# Side-chain swaps in a minibinder against excinuclease ABC subunit B

The starting design was a helical minibinder of 65 residues, modelled against excinuclease ABC subunit B, possibly a single domain of it.

Target sequence: MRIAIAFLLLASPAAAWEFSASPICTLTDTSAAGDITVTYDPAMTEYAVTVTLPEGQWPSDLTFGMAFANDRPLSIQTDRHVISPDGRSITVKDRGFGNVLNGLEFNTRAYAMLGDTTVGFDLTDIGPAITAFRNCPAANLA

Starting binder: QETVEFDPNQTPKEFLAFIKEAQKKYPEEQIFKLFKANFKKNRELEAKGLLTEEDKESNDGFDSQ

Folding the sequences together gives this model.
């Protein structure tokens, strides 16, 4: 009885992608590997992806990359990333996220990579959440 | 142990086709190395002005048309 309750708290779905429409369109996964959040703010016409380490800090490097595997592999990169003051989070913003969303929707693994640091995410249950994100009431077609 | 080598002469489209097949055969650790090498190649091409708009949409940008 008590052990089952404690186990449930520790065994929260590690790959349970979730969608929220409020306060802005938000697609999120939380796992032991780290957290990933994708947002769309229609007032700013702005997408953002933030990857937060479970501990430690992102290194400094010129190129932040995301890779998506297995079914429709995609590799994207930027030099416009911003690391949070505490070093735990890295954020990329853009007016459109077509490659990010295609990478997430059509693959089973995603990776965020900067310098020697890589975070991996499981995408196998993302389908319903990313569909809701793409159809979010204020989202424009990108 | 099986190892896989990065081919710097592939176009971005050819790289993605290669990765799709390589991931069926090689451990994730090696697939990760291929993606990192491709990031380095794309950065070098961009610095030389050699990436096409199609390449940028496929391999260098967060947005697509």

Nothing was measured experimentally: all structures and binding effects are computed predictions.

The binder's first helix lay against target Asn70, Pro73 and Leu74. Its second helix crossed the target's strands, presenting Phe32, Phe35 and Phe39, while its Glu28 formed a salt bridge with target Arg109. In the binder's tail, Phe62 sat among largely hydrophobic target residues, including Val49, Phe64, Met66, Ile76, Val92, Phe97 and Val100.

Each round applied swaps to the baseline, the best binder up to that point.

## Round 1

Leucine 16 to threonine and asparagine 59 to tyrosine were checked together in silico and looked like a large upgrade. Binder Asn59 had only grazed target Gln77, whereas Tyr59 packed against it. Binder Thr16 gave up leucine's contact with target Leu74 and just brushed Pro73. The broad tyrosine ring may have supplied the gain, but neither swap was tested alone. Both entered the baseline.

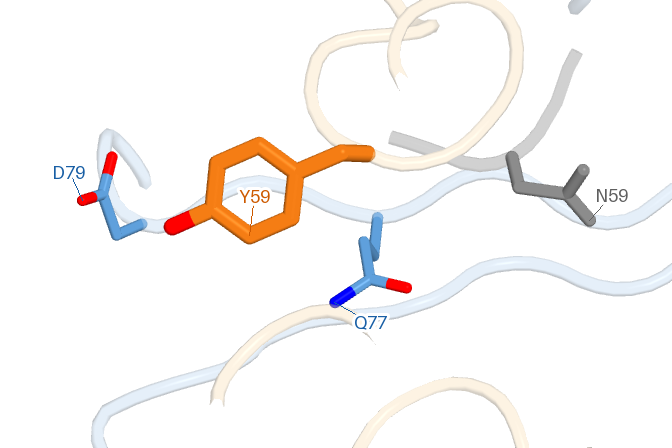
Asparagine 59 to tyrosine near target Gln77 and Asp79, with the old side chain gray, the new one orange and target residues blue. These views use one predicted model apiece and draw its polar contacts as dashes; only those that persist from model to model count as bonds in the text.

## Round 2

With lysine 36 to leucine and aspartate 63 to glutamine, the binder was predicted to bind far more loosely. Binder Lys36 had rested on target Met113 and hydrogen-bonded to Thr118 and the Gly115 backbone; leucine, lacking a polar tip, kept only a faint touch on Met113. Binder Gln63 removed a like charge beside target Asp94 but made little contact. Either swap could have been responsible, and neither was kept.

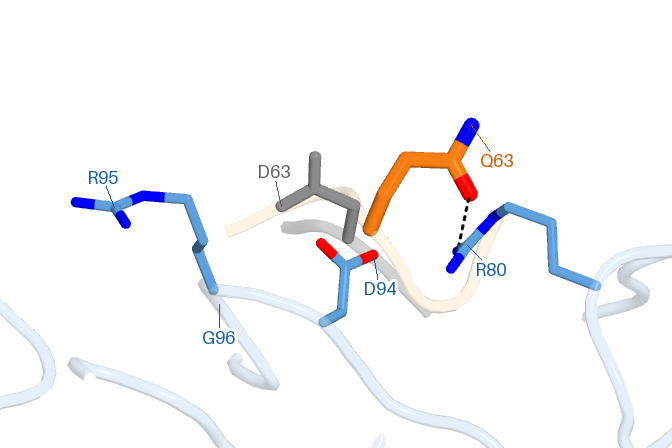
Aspartate 63 to glutamine, with target Arg80, Asp94, Arg95 and Gly96.

## Round 3

Proline 12 to tyrosine, set against the baseline, gave the variant the advantage in predicted binding. Binder Pro12 had no lasting target contact, while Tyr12 hydrogen-bonded to the backbone of target Ser75. Its longer reach probably gave the first helix an extra anchor on that strand. The swap was carried forward.

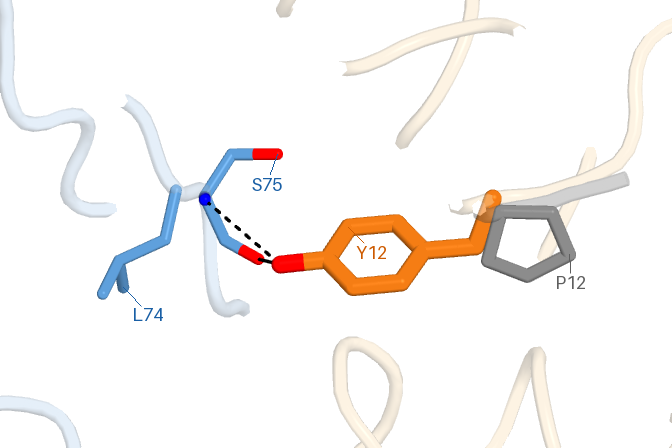
Proline 12 to tyrosine, with target Leu74 and Ser75.

## Round 4

As a result of lysine 20 to aspartate and phenylalanine 62 to aspartate, predicted affinity was lost. Binder Asp20 lacked lysine's hydrogen bond to the target Asp71 backbone, binder Asp62 found no stable partner, and the pose shifted. A charged group is costly to bury, which plausibly kept it out of the hydrophobic pocket. The baseline stood.

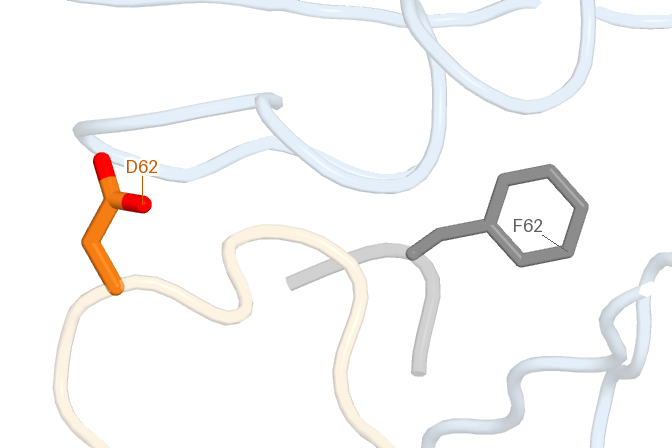
Phenylalanine 62 to aspartate, with no target residue near enough to draw.

## Round 5

In silico, phenylalanine 39 to isoleucine looked like a large downgrade and was dropped. Binder Phe39 had covered target Thr63, Gly65, Ser75, Ile76 and Gln77. Isoleucine reached target Met113 but lost Ser75 and Ile76. Glycine leaves a strand's surface open, and a flat ring probably covers that space better than a short, branched chain.

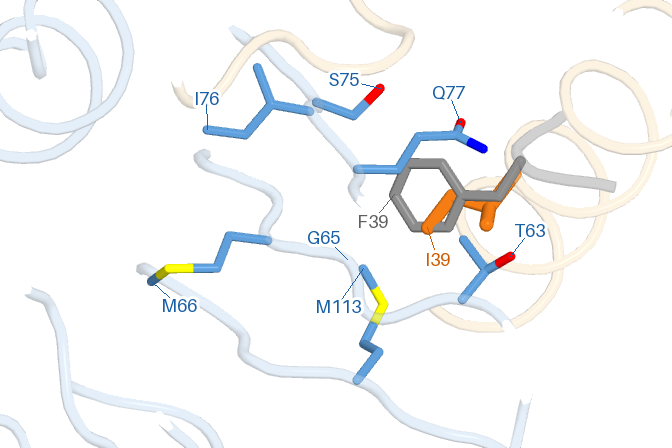
Phenylalanine 39 to isoleucine, with target Gly65, Ser75, Ile76 and Met113.

## Round 6

Once glutamate 28 to tryptophan and arginine 43 to asparagine were made, modelled binding became much looser. Binder Trp28 still hydrogen-bonded to target Tyr111 but could not form the salt bridge with Arg109. Binder Asn43 traded contact with target Leu62 and a salt bridge with Asp79 for a hydrogen bond to Thr63. The lost charge pairing was a likely cause, though each swap's share was unknown. Both were discarded.

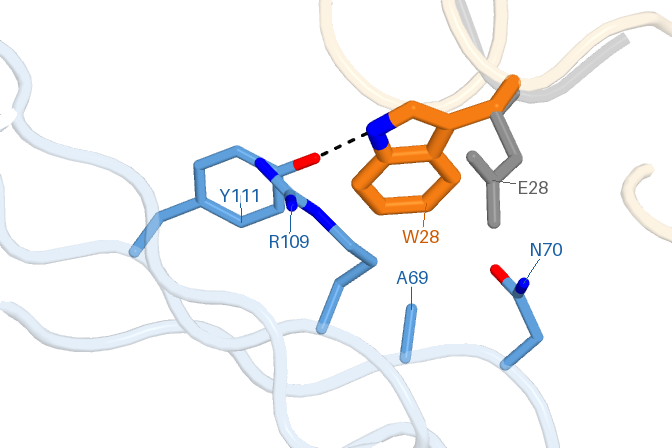
Glutamate 28 to tryptophan, with target Ala69, Asn70, Arg109 and Tyr111.

## Round 7

Lysine 36 to leucine with phenylalanine 39 to tyrosine left the predicted advantage with the baseline. Binder Leu36 touched target Met113 without lysine's hydrogen bonds. Binder Tyr39 bonded to the backbones of target Thr63 and Gly115 but left Ser75, Ile76 and Gln77. The new polar contacts apparently did not repay these losses.

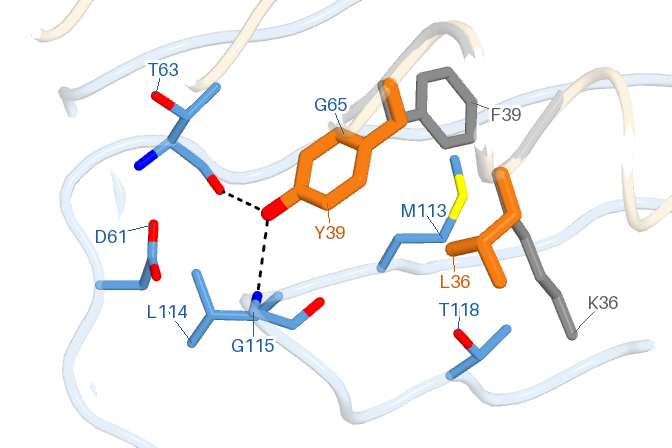
Phenylalanine 39 to tyrosine and lysine 36 to leucine, with target Thr63, Met113, Gly115 and Thr118.

## Round 8

Swapping lysine 20 to glutamine caused a large loss of predicted affinity. Binder Gln20 stayed on target Pro73 but lost the hydrogen bond to the Asp71 backbone. Elsewhere, binder Thr16, Glu28 and Phe32 lost some packing while other contacts formed. These modest changes did not clearly explain so large a drop. Lysine stayed.

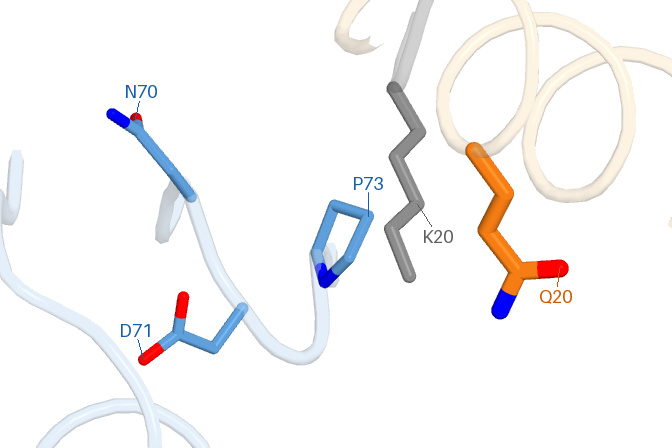
Lysine 20 to glutamine, with target Asn70, Asp71 and Pro73.

## Round 9

Checked computationally, phenylalanine 35 to alanine with phenylalanine 62 to leucine looked like a severe downgrade. Binder Phe35 had lain on target Ala67, Ser75 and Met113, and binder Phe62 had filled the pocket. Shrinking both may have removed too much hydrophobic surface, but the variant could not be placed reliably, so its contacts were unknown. It was set aside.

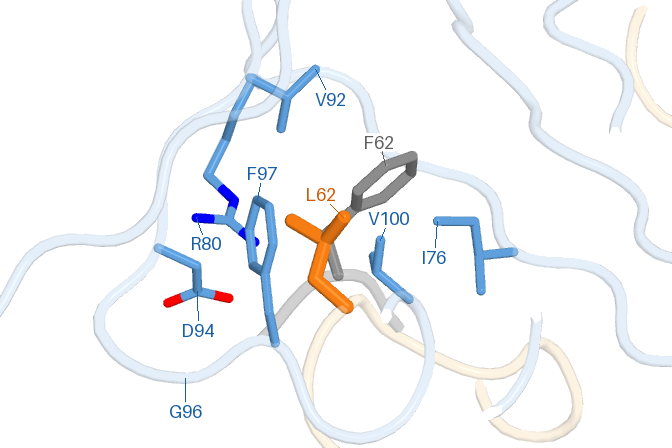
Phenylalanine 62 to leucine, with target Ile76, Val92, Phe97 and Val100.

## Round 10

With phenylalanine 62 to tyrosine, the binder was expected to hold the target far more loosely. Binder Tyr62 lost target Val49, Phe64, Met66 and Gln77, and touched Asp94 instead. The hydrophobic pocket probably accommodated the added hydroxyl poorly, displacing the ring. Phenylalanine was retained.

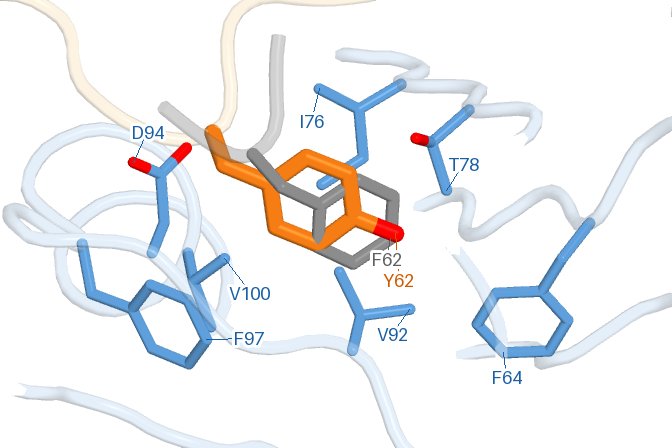
Phenylalanine 62 to tyrosine, with target Phe64, Ile76, Asp94 and Phe97.

## Round 11

For phenylalanine 39 to asparagine plus serine 64 to threonine, computed binding strongly favored the baseline. Binder Thr64 preserved serine's hydrogen bonds along target Gly96 to Asn99. Binder Asn39 hydrogen-bonded to target Ser75 but retained packing only with Gln77. That made the missing ring the likelier cause, although the swaps were not separated.

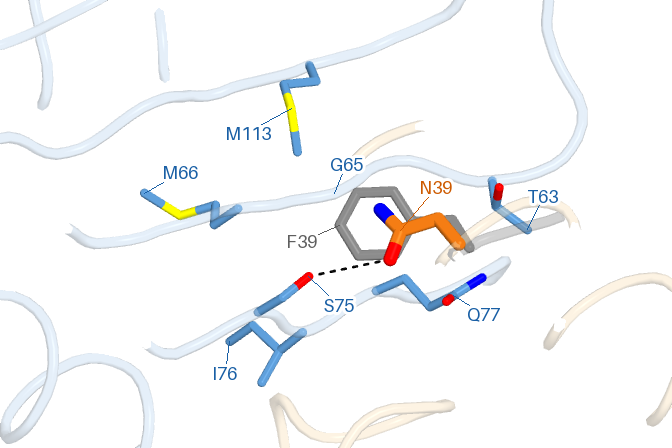
Phenylalanine 39 to asparagine, with target Gly65, Ser75, Ile76 and Gln77.

## Round 12

After lysine 36 to tyrosine and phenylalanine 39 to asparagine, predicted affinity fell sharply. No trustworthy pose emerged to explain why. The swaps removed a hydrogen-bonding amine and a packing ring from neighboring turns of the binder's second helix, which may have undermined its seating. The baseline was unchanged.

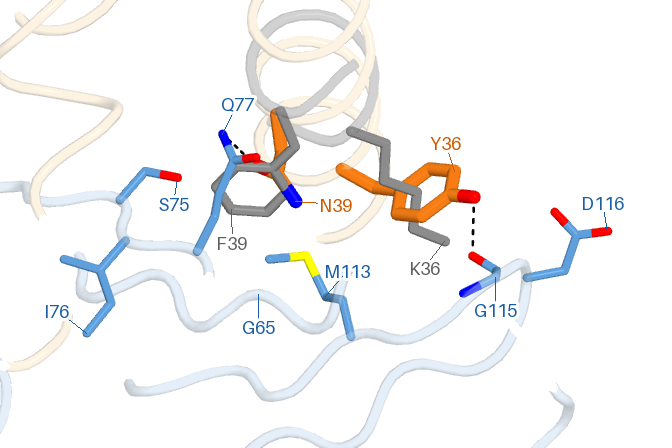
Phenylalanine 39 to asparagine and lysine 36 to tyrosine, with target Gly65, Gln77, Met113 and Gly115.

## Round 13

Phenylalanine 39 to methionine looked like a downgrade in silico and was not kept. Binder Met39 held on to target Thr63, Gly65 and Gln77 but, like isoleucine, missed Ser75 and Ile76. Hydrophobicity alone thus seemed insufficient here without the ring's breadth.

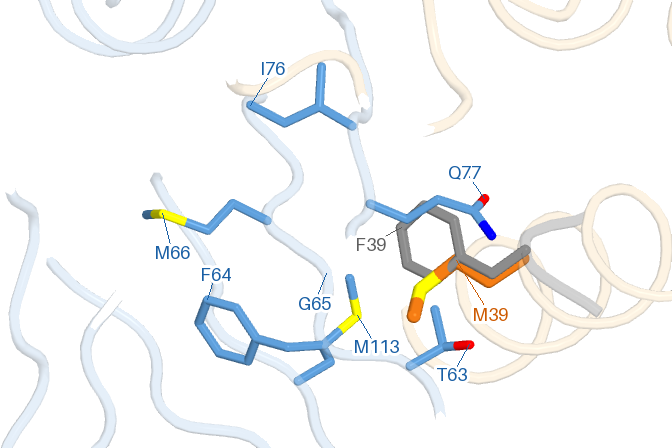
Phenylalanine 39 to methionine, with target Thr63, Gly65, Ile76 and Gln77.

## Round 14

Once phenylalanine 32 to isoleucine and aspartate 63 to serine were made, the binder was predicted to bind more tightly. Binder Ile32 remained on target Tyr111 and Thr118 and released Met113, which binder Phe39 picked up. Binder Ser63 hydrogen-bonded to target Asp94, where aspartate had placed a like charge, and binder Asp60 no longer crowded that acid. Reduced repulsion was a plausible explanation, but the gain belonged to the pair. Both joined the baseline.

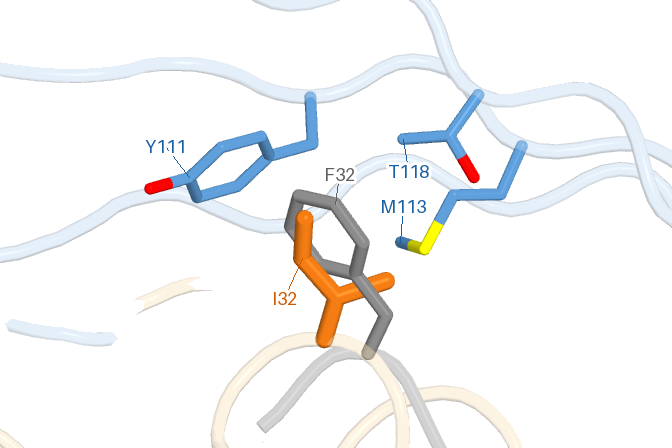
Phenylalanine 32 to isoleucine, with target Tyr111, Met113 and Thr118.

## Round 15

Against phenylalanine 35 to valine with phenylalanine 62 to isoleucine, the baseline held the advantage in modelled binding. Binder Val35 no longer reached target Ala67. Binder Ile62 stayed in the pocket but lost target Val49, Phe97 and Val100. Both smaller side chains appeared to underfill their sites.

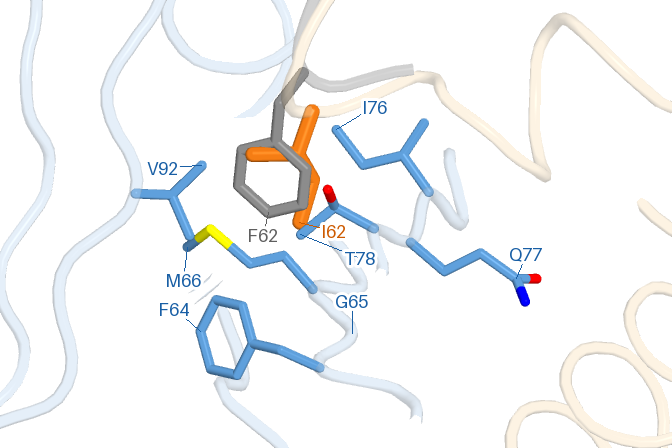
Phenylalanine 62 to isoleucine, with target Phe64, Met66, Ile76 and Val92.

## Round 16

As a result of lysine 20 to valine and asparagine 38 to lysine, predicted affinity was essentially neither gained nor lost, and the baseline stayed. Binder position 38 only skimmed target Gln77 either way. Binder Val20 kept target Pro73 and lost the Asp71 hydrogen bond, just as glutamine had, so that bond alone seemed unlikely to explain round 8.

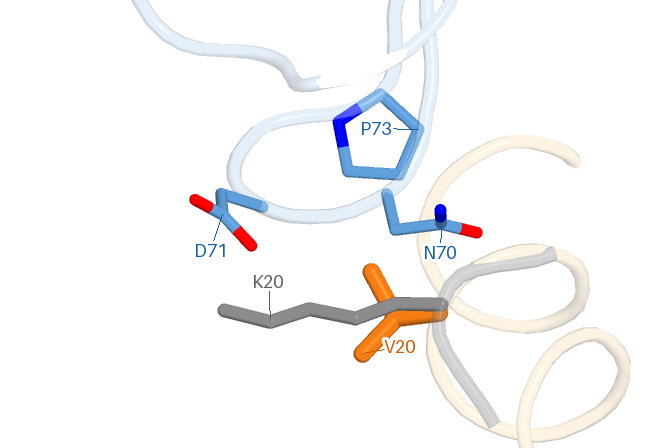
Lysine 20 to valine, with target Asn70, Asp71 and Pro73.

## Round 17

Checked alone in silico, phenylalanine 62 to aspartate looked like a downgrade. As in round 4, binder Asp62 kept none of the ring's pocket contacts and the pose moved. This swap was therefore enough to do harm, probably because a carboxylate prefers water to a nonpolar cavity. It was rejected.

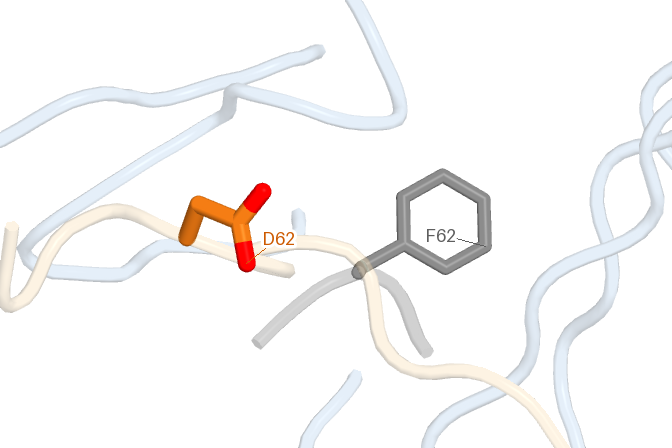
Phenylalanine 62 to aspartate, with no target residue within drawing distance.

## Round 18

With lysine 20 to tryptophan and phenylalanine 62 to histidine, computed binding was looser. Binder Trp20 leaned on target Pro73 without bonding to Asp71. Binder His62 contacted only target Thr78, suggesting that a smaller, more polar ring suited the pocket poorly. Neither swap was adopted.

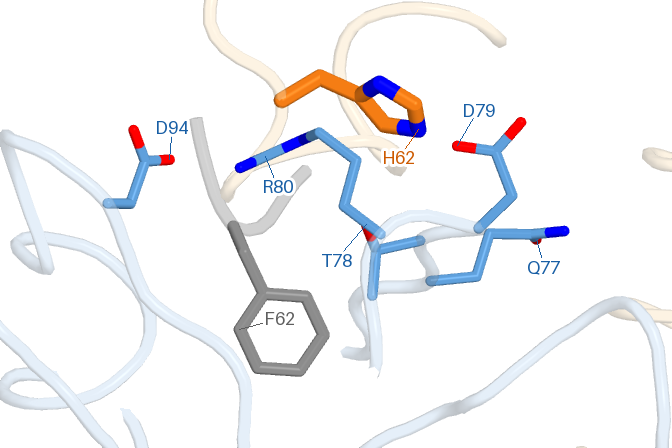
Phenylalanine 62 to histidine, with target Gln77, Thr78, Asp79, Arg80 and Asp94.

## The final design

The best design came from round 14 and ranked far above the start in predicted binding. It carried Tyr12, Thr16, Ile32, Tyr59 and Ser63, and its interface was modelled with confidence.

Final binder: QETVEFDPNQTYKEFTAFIKEAQKKYPEEQIIKLFKANFKKNRELEAKGLLTEEDKESYDGFSSQ

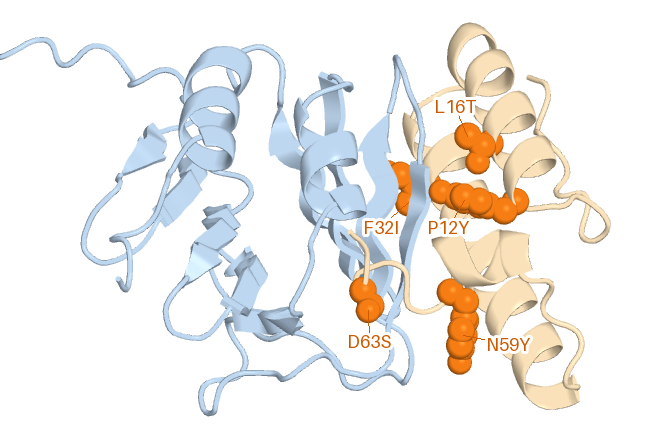
The final complex, with the target pale blue, the binder pale orange and side chains that differ from the start as orange spheres.

## What this target wants

The predictions favored phenylalanine at binder position 62, filling the hydrophobic pocket, and at 39, covering the strands around target Gly65. Every variant that replaced either fared worse, even with tyrosine. Paired swaps gave less direct support for the binder's Phe35 as a broad hydrophobic contact, Lys36 as a hydrogen-bond donor, and Glu28 and Arg43 as charged partners.

Around that core, they favored binder Tyr12 reaching the target Ser75 backbone. They also favored two binder pairs: Thr16 with Tyr59, whose ring lay on target Gln77, and Ile32 with Ser63, whose small, neutral side chain bonded to target Asp94. Lysine remained the safest choice at binder position 20, although valine was tolerated in one pairing.

The predictions argued against shrinking the binder's rings at 35, 39 and 62, putting polar or charged groups into the pocket and, more tentatively, breaking salt bridges or placing an acid beside target Asp94.